# Side-chain edits in a minibinder against an Anaerolineaceae zinc-ribbon protein

A phenylalanine on a target helix sat at the centre of this site, with a second phenylalanine beside it and an arginine about a turn away. The target was a zinc-ribbon domain-containing protein from Anaerolineaceae, and the binder was a helical minibinder of 67 residues. All structures and binding effects described here were computed, and none was measured.

Target sequence: MITHFCPHCWAEIPAKSVVCPHCGADLSGFEAETFEDKLLEALHHSLPERRIMAAQILGNIQSRRAVPLFEQILQSEEKDFFFLRAVLLSLAKINPPQCRLWLERAAQHPSILVSRFAQELLARLDRGQPLDEWERHLG

Starting binder: SSPATERRVAREYSRGYTPEEVFEAARAALQAEDYDRGNALMLFILLNMSDAGPEMRRRVRELVDQY

This is the structural model for those sequences.
Amino acid sequence: MITHFCPHCWAEIPAKSVVCPHCGADLSGFEAETFEDKLLEALHHSLPERRIMAAQILGNIQSRRAVPLFEQILQSEEKDFFFLRAVLLSLAKINPPQCRLWLERAAQHPSILVSRFAQELLARLDRGQPLDEWERHLG
Amino acid sequence: SSPATERRVAREYSRGYTPEEVFEAARAALQAEDYDRGNALMLFILLNMSDAGPEMRRRVRELVDQY
Repeated sequence: MITHFCPHCWAEIPAKSVVCPHCGADLSGFEAETFEDKLLEALHHSLPERRIMAAQILGNIQSRRAVPLFEQILQSEEKDFFFLRAVLLSLAKINPPQCRLWLERAAQHPSILVSRFAQELLARLDRGQPLDEWERHLG
Repeated sequence: SSPATERRVAREYSRGYTPEEVFEAARAALQAEDYDRGNALMLFILLNMSDAGPEMRRRVRELVDQY
């Protein structure tokens, strides 16, 4: 795991935090599977920013359980660029066998923002480079 | 937007810019067809600027809908 998130408030926090510095939650007894369950559920959250954050975190933790849900979103009428971007990026980070097929379909998306982003991801995959260079702690 | 561009934008705008200033930078980048930078700036507003209220978030999505 390159970055850590509070399972209560989802703020990016230092690794091995026992108390969240943003919301004060006690993290000492938290189970990773419970957090993953909440993130998977949040892919359908009513607030767009929560859906985006959930998709991003699922990619960062390499949740293979998220793959079928990401695929369902990509087959749906979803139009929110930022959510689609998060889903595509996270799918690329997980890199399941069908990843390239989905990116190729997204490269044909009518939005130039979506299609250009998918083309960029395909180029990175062609170079065989991991996407884990995205570090929220740099700076 | 690439992760590298997102990190660059976060560094450039970490020092006291308002959401309106970042929004105008995003609009200019999109108008110049710099979609990588424009996307990174809009995402910075949505996920990293706590002072971006509901109206700013609506304006970001309206801008995206033009593309």

In the starting model, binder M42, L43 and L46 on helix 3 and V60 and V64 on helix 4 surrounded that central residue, target F82. Each design was made from, and compared with, the best one so far, called the reference. The starting binder was the first reference.

## The flanks of the phenylalanine patch

Y35→E/R61→K ranked far lower than the reference. Binder Y35, on helix 3, had rested against target I112 and L113. Binder R61, on helix 4, had lain against target P48 and formed salt bridges with E49 and D80. The design could not be placed reliably on the target, and the loss could not be assigned to either edit.

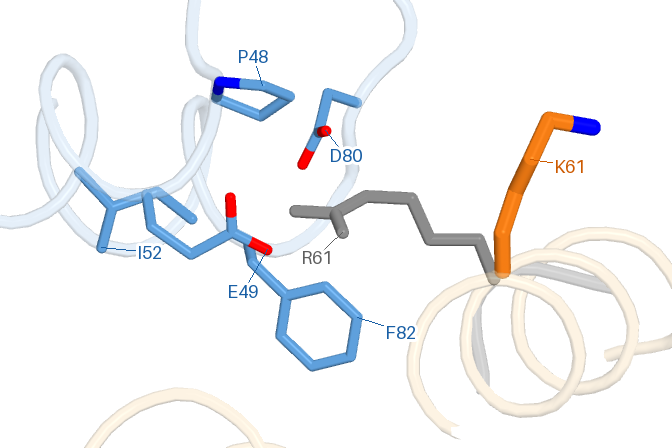
R61→K laid onto the reference pose, with the old side chain gray, the new one orange, and target P48, E49, I52, D80 and F82 blue. Dashes in these pictures mark polar contacts in a single prediction; the text counts only contacts that most of the models share.

With Y35→F, predicted affinity was essentially unchanged, and the edit was not kept. The phenylalanine still met target I112 and L113 and also reached R116. This suggested that the ring served the hydrophobic patch well enough without its hydroxyl.

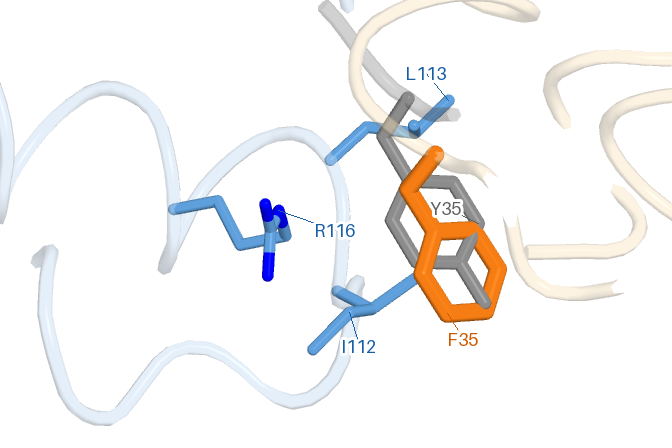
Y35→F beside target I112, L113 and R116.

Y67→N had a strongly negative predicted effect. The binder's C-terminal tyrosine had covered target I112 and L113 and shared a backbone hydrogen bond with I112. No dependable pose emerged with asparagine. Since asparagine has the same backbone groups, the likelier loss was the large ring, which may have held the chain end in place.

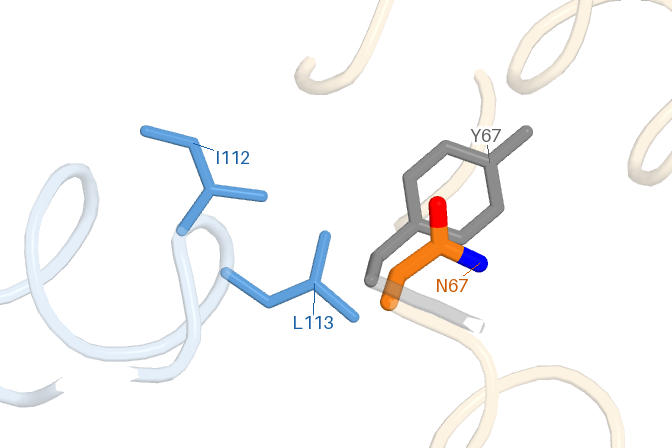
Y67→N beside target I112 and L113.

## The polar contacts of helices 1 and 4

Predicted affinity was much lower for E6→W/R61→K. Binder E6, on helix 1, had paired with target R85 and touched W134, and tryptophan removed its charge. Lysine kept the charge at binder position 61 but lacked arginine's broad guanidinium group, which suits bridging two carboxylates. The modelled pose was uncertain, and either edit could have been responsible.

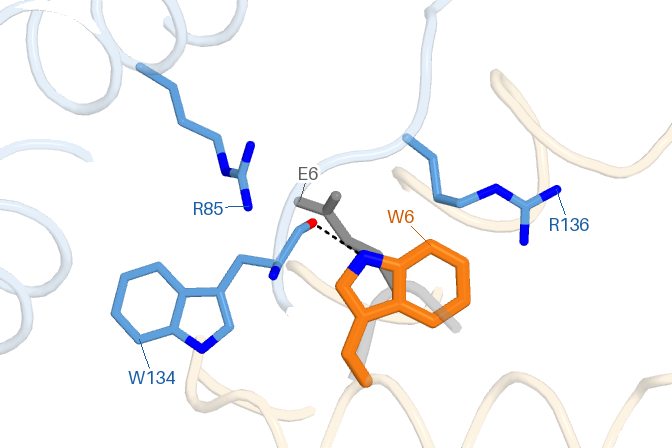
E6→W with target R85, W134 and R136.

R61→G, made alone, ranked far lower. Glycine left no side chain to reach target P48, E49 or D80, and the binder had no trustworthy placement. Glycine also tends to loosen helices, so lost contacts and a less stable helix 4 were both plausible causes.

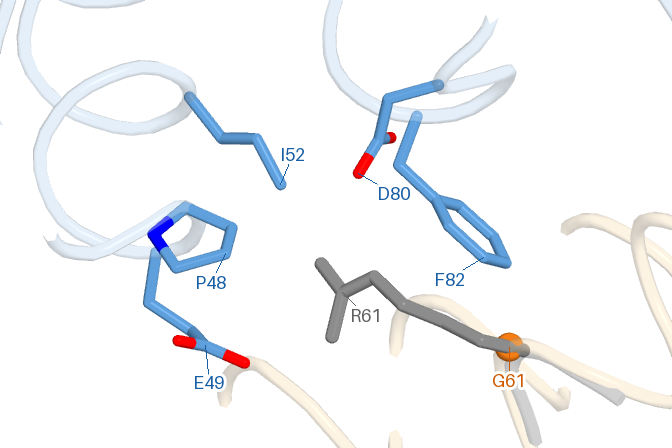
R61→G laid onto the reference pose, among target P48, E49, I52, D80 and F82.

The predicted effect of R7→E was neutral, so the reference stood. Binder R7 had donated a hydrogen bond to the backbone of target E133, whereas glutamate only grazed target H137. Elsewhere, binder S1 gained a backbone hydrogen bond to target W134 as binder E6 lost contact with it. The arginine's bond appeared dispensable, even with the charge reversed.

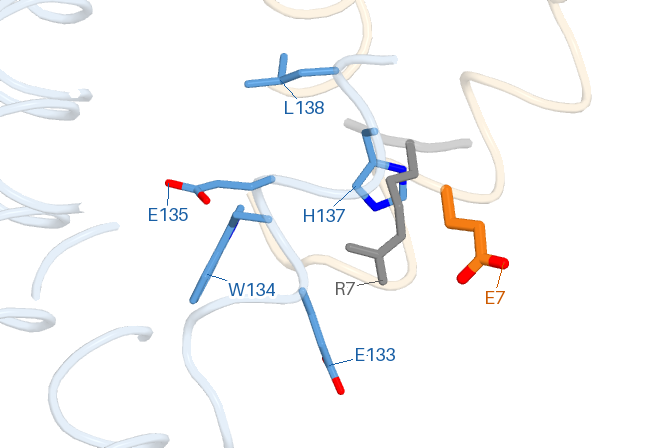
R7→E near target E133, W134, E135, H137 and L138.

## The central patch and its charged neighbours

N39→Y/L43→E was expected to reduce affinity. On helix 3, binder N39 had leaned on target F81, and binder L43 on target F82 and R85. The pair added bulk at one position and charge at the other, but without a reliable pose neither could be singled out.

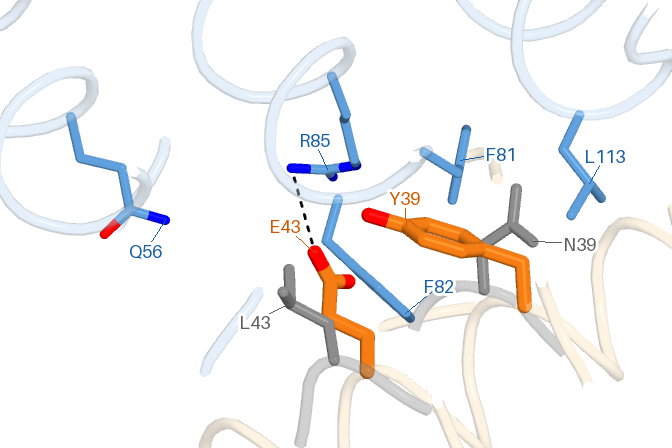
N39→Y/L43→E facing target Q56, F81, F82, R85 and L113.

For R61→L, the predicted effect was large and negative. Leucine could not replace the salt bridges to target E49 and D80, and the complex was again poorly defined. Because leucine favours helices and fared badly just as glycine had, the missing arginine contacts seemed a better explanation than helix stability alone.

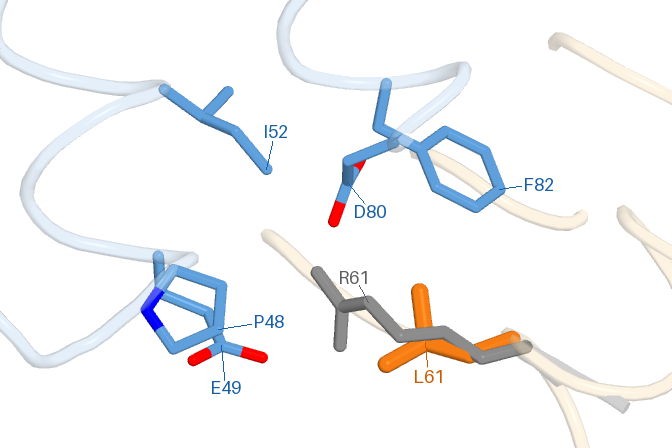
R61→L laid onto the reference pose, with target P48, E49, I52, D80 and F82.

L43→D ranked level with the reference and was not carried forward. Aspartate gave up leucine's packing against target F82 and R85 and formed a salt bridge with R85, while binder E6 lost its own bridge to that arginine. One acidic partner apparently replaced another, for no net gain.

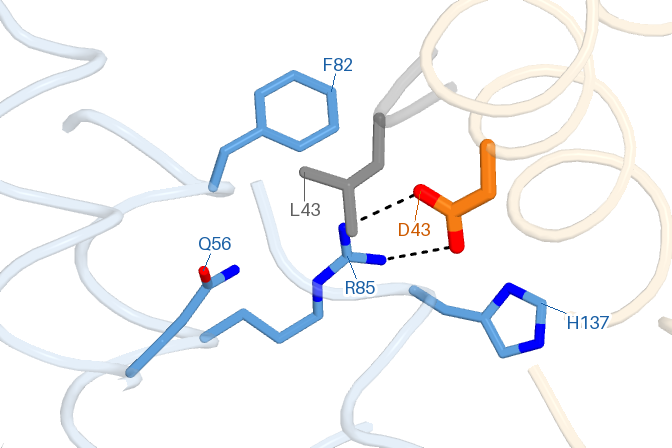
L43→D with target Q56, F82, R85 and H137.

## Helix 3 and the target's C-terminal tail

L47→N ranked higher and became the reference. Leucine had touched target I52, whereas asparagine lay against target H137 and hydrogen-bonded to the backbone of G139. Engaging the tail may have supplied the gain. Binder S1 also bonded to target W134, and binder R61 reached target F82, but both shifts had accompanied the neutral R7→E edit too.

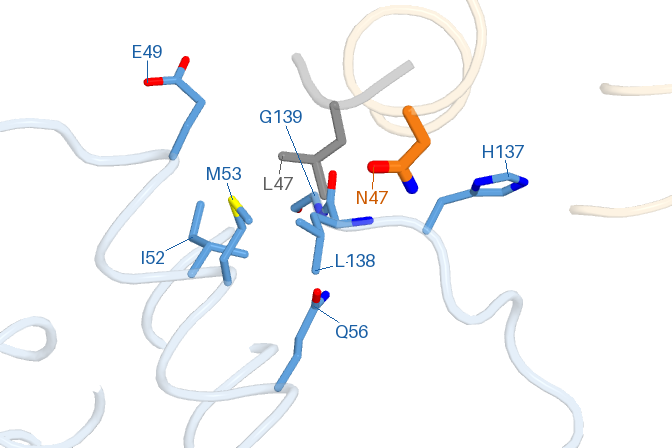
L47→N among target E49, I52, M53, Q56, H137, L138 and G139.

L46→V left predicted affinity about where it was, and leucine stayed. Valine preserved the contact with target F82 and added one with G139, while binder Y35 slipped off target L113. A smaller hydrophobic side chain seemed adequate here without offering an advantage.

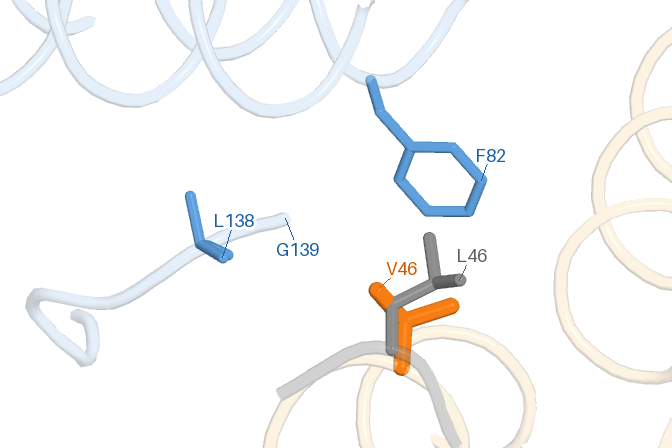
L46→V beside target F82, L138 and G139.

N47→Y/D65→Q had a positive predicted effect, and both edits entered the reference. Tyrosine stayed against target H137 but lacked the hydrogen bond to G139, so that bond was evidently not required. Binder position 65, on helix 4, only brushed target K79 before and after. An aromatic ring may suit the histidine, but the contacts did not clearly explain the gain, and neither edit was tested alone.

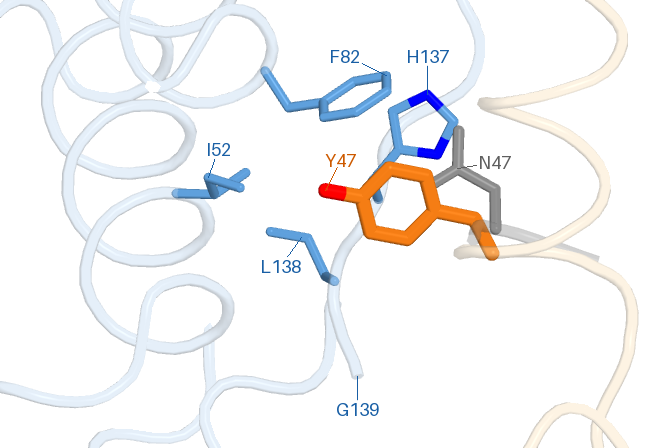
N47→Y with target I52, F82, H137, L138 and G139.

## The binder's N-terminus and target W134

Predicted affinity was lower with P3→K. In the reference, binder P3 nestled against target R124, E133 and W134 at the start of helix 1. Lysine kept the latter two contacts and bonded to the E133 backbone, but no longer met R124, and binder S1 lost its bond to target W134. New polar contacts, from binder S2 to target E120 and binder D36 to target R116, apparently did not compensate.

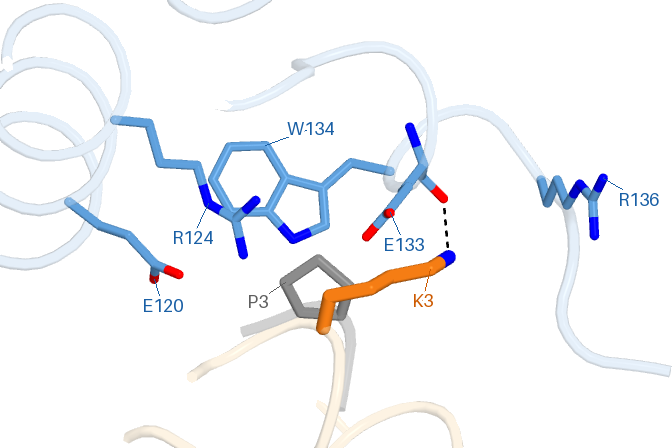
P3→K near target E120, R124, E133, W134 and R136.

S1→I was expected to reduce affinity sharply. The reference serine had hydrogen-bonded through its backbone to target W134, and the isoleucine design gave no credible pose. A bulky, branched side chain may have obstructed that close approach, although the backbone contact alone did not explain so large a loss.

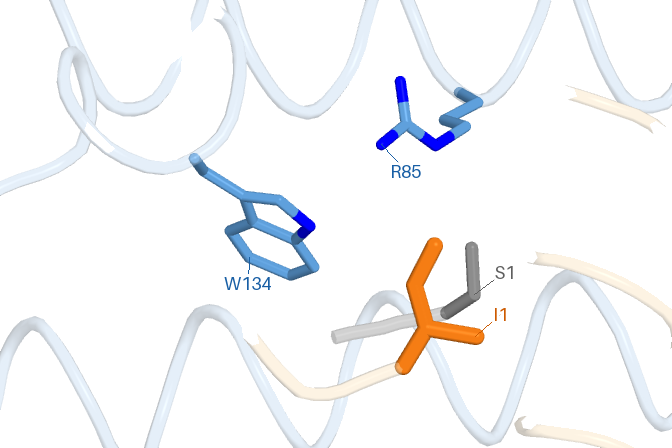
S1→I beside target R85 and W134.

P3→N ranked lower than the reference. Asparagine hydrogen-bonded to target R124 and E133 and still lay against E133 and W134. Binder S2 gained hydrogen bonds to target E120 and W134, while binder S1 lost its own. As with lysine, added polar contacts seemed a poor exchange for proline's compact, rigid ring.

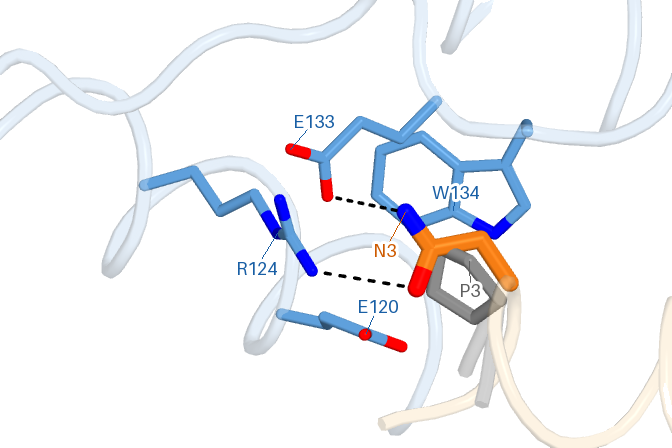
P3→N with target E120, R124, E133 and W134.

## Around target R85 and the adjoining tail

L43→W gave a far lower predicted affinity. Tryptophan met target F82 and R85 just as leucine had, and binder S1 gained a hydrogen bond to target R85, so the contacts offered no clear cause. Given that the small aspartate had been tolerated on an earlier reference, the indole was perhaps too large for this position.

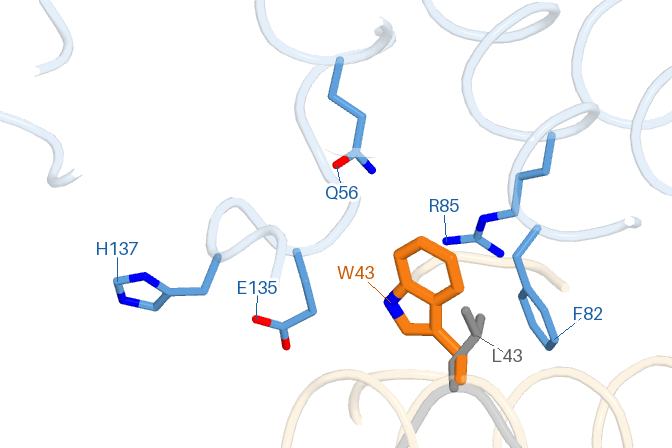
L43→W facing target Q56, F82, R85, E135 and H137.

N39→E was expected to enhance affinity, and this design became the reference. Glutamate kept the contact with target F81 and added a salt bridge to R85. In contrast to L43→D, binder E6 retained its bridge, so the target arginine now had two acidic partners, a likely source of the gain. A like-charge approach between binder D36 and target E120 also disappeared, though it had done so in neutral and lower-ranked designs as well.

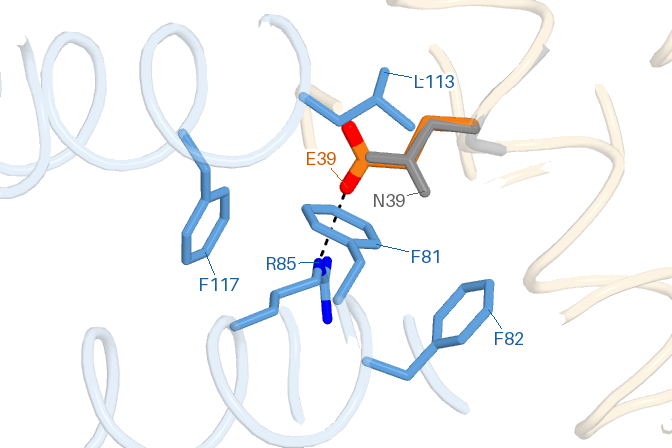
N39→E among target F81, F82, R85, L113 and F117.

The predicted effect of E6→G/L43→F was negative. Glycine gave up the salt bridge to target R85 and scarcely reached G139. Phenylalanine kept leucine's contacts with target F82 and R85 and added G139, but binder M42 came away from target F82. Lost charge pairing, a more flexible helix 1 or crowding at the centre could each have contributed.

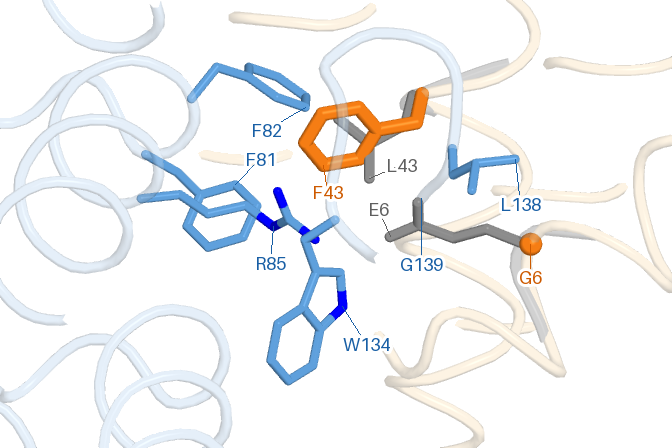
E6→G/L43→F with target F81, F82, R85, W134, L138 and G139.

P3→H ranked lower. Histidine retained proline's contacts with target R124, E133 and W134 and added hydrogen bonds to R124 and W134, while binder R61 lost touch with target F82. The local contacts did not account for the drop. Together with lysine and asparagine, the result suggested that proline helped by restraining the backbone at the start of helix 1.

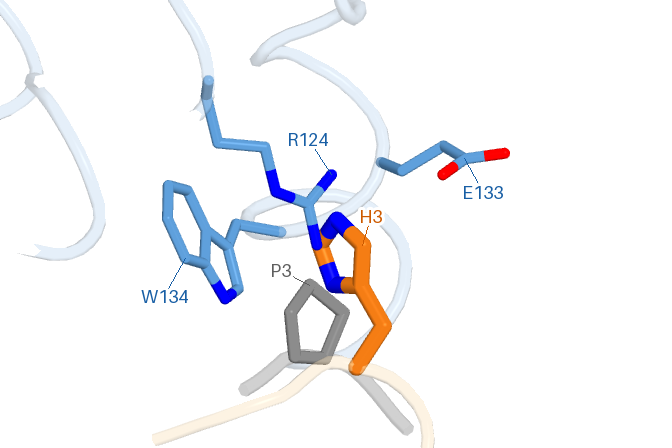
P3→H beside target R124, E133 and W134.

## The whole interface

The best design carried N39→E/L47→Y/D65→Q, and its predicted affinity was far higher than that of the starting binder. Its interface was modelled with confidence.

Final binder: SSPATERRVAREYSRGYTPEEVFEAARAALQAEDYDRGEALMLFILYNMSDAGPEMRRRVRELVQQY

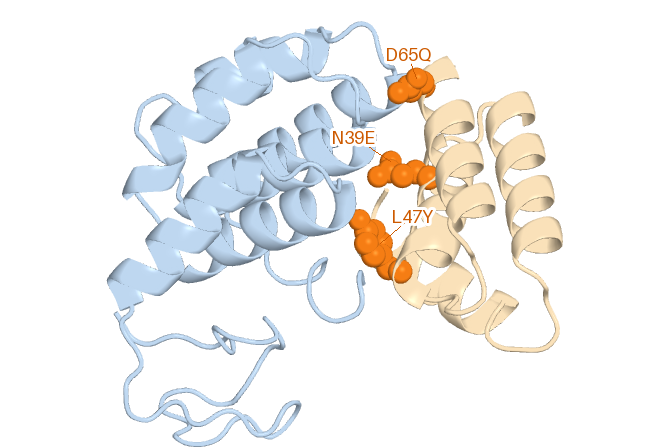
The final complex, with the target pale blue, the binder pale orange, and the side chains changed by N39→E/L47→Y/D65→Q as orange spheres.

The predictions favoured a hydrophobic centre flanked by matched charges. Binder M42, L43, L46, V60 and V64 covered target F82, although M42, V60 and V64 were never edited. On one side, glutamates at binder positions 6 and 39 shared target R85. On the other, binder R61 bridged target E49 and D80, with binder R57 also pairing with E49. Every design that replaced R61 ranked far lower.

At the edges, the models favoured aromatic rings at binder positions 35 and 67 by target I112 and L113, and a small serine at position 1 and a rigid proline at position 3 near target W134. Asparagine outranked leucine at binder position 47, and tyrosine together with Q65 ranked higher still, though neither Y47 nor Q65 was among the main contacts of the final model. Binder positions 7 and 46 tolerated the edits tried.

The predictions argued against large aromatics at binder position 43, isoleucine at position 1, losing the ring at position 67, and trading P3 for extra hydrogen bonds. An acid near target R85 improved the ranking when it joined the existing salt bridge, and made no appreciable difference when it took that bridge's place.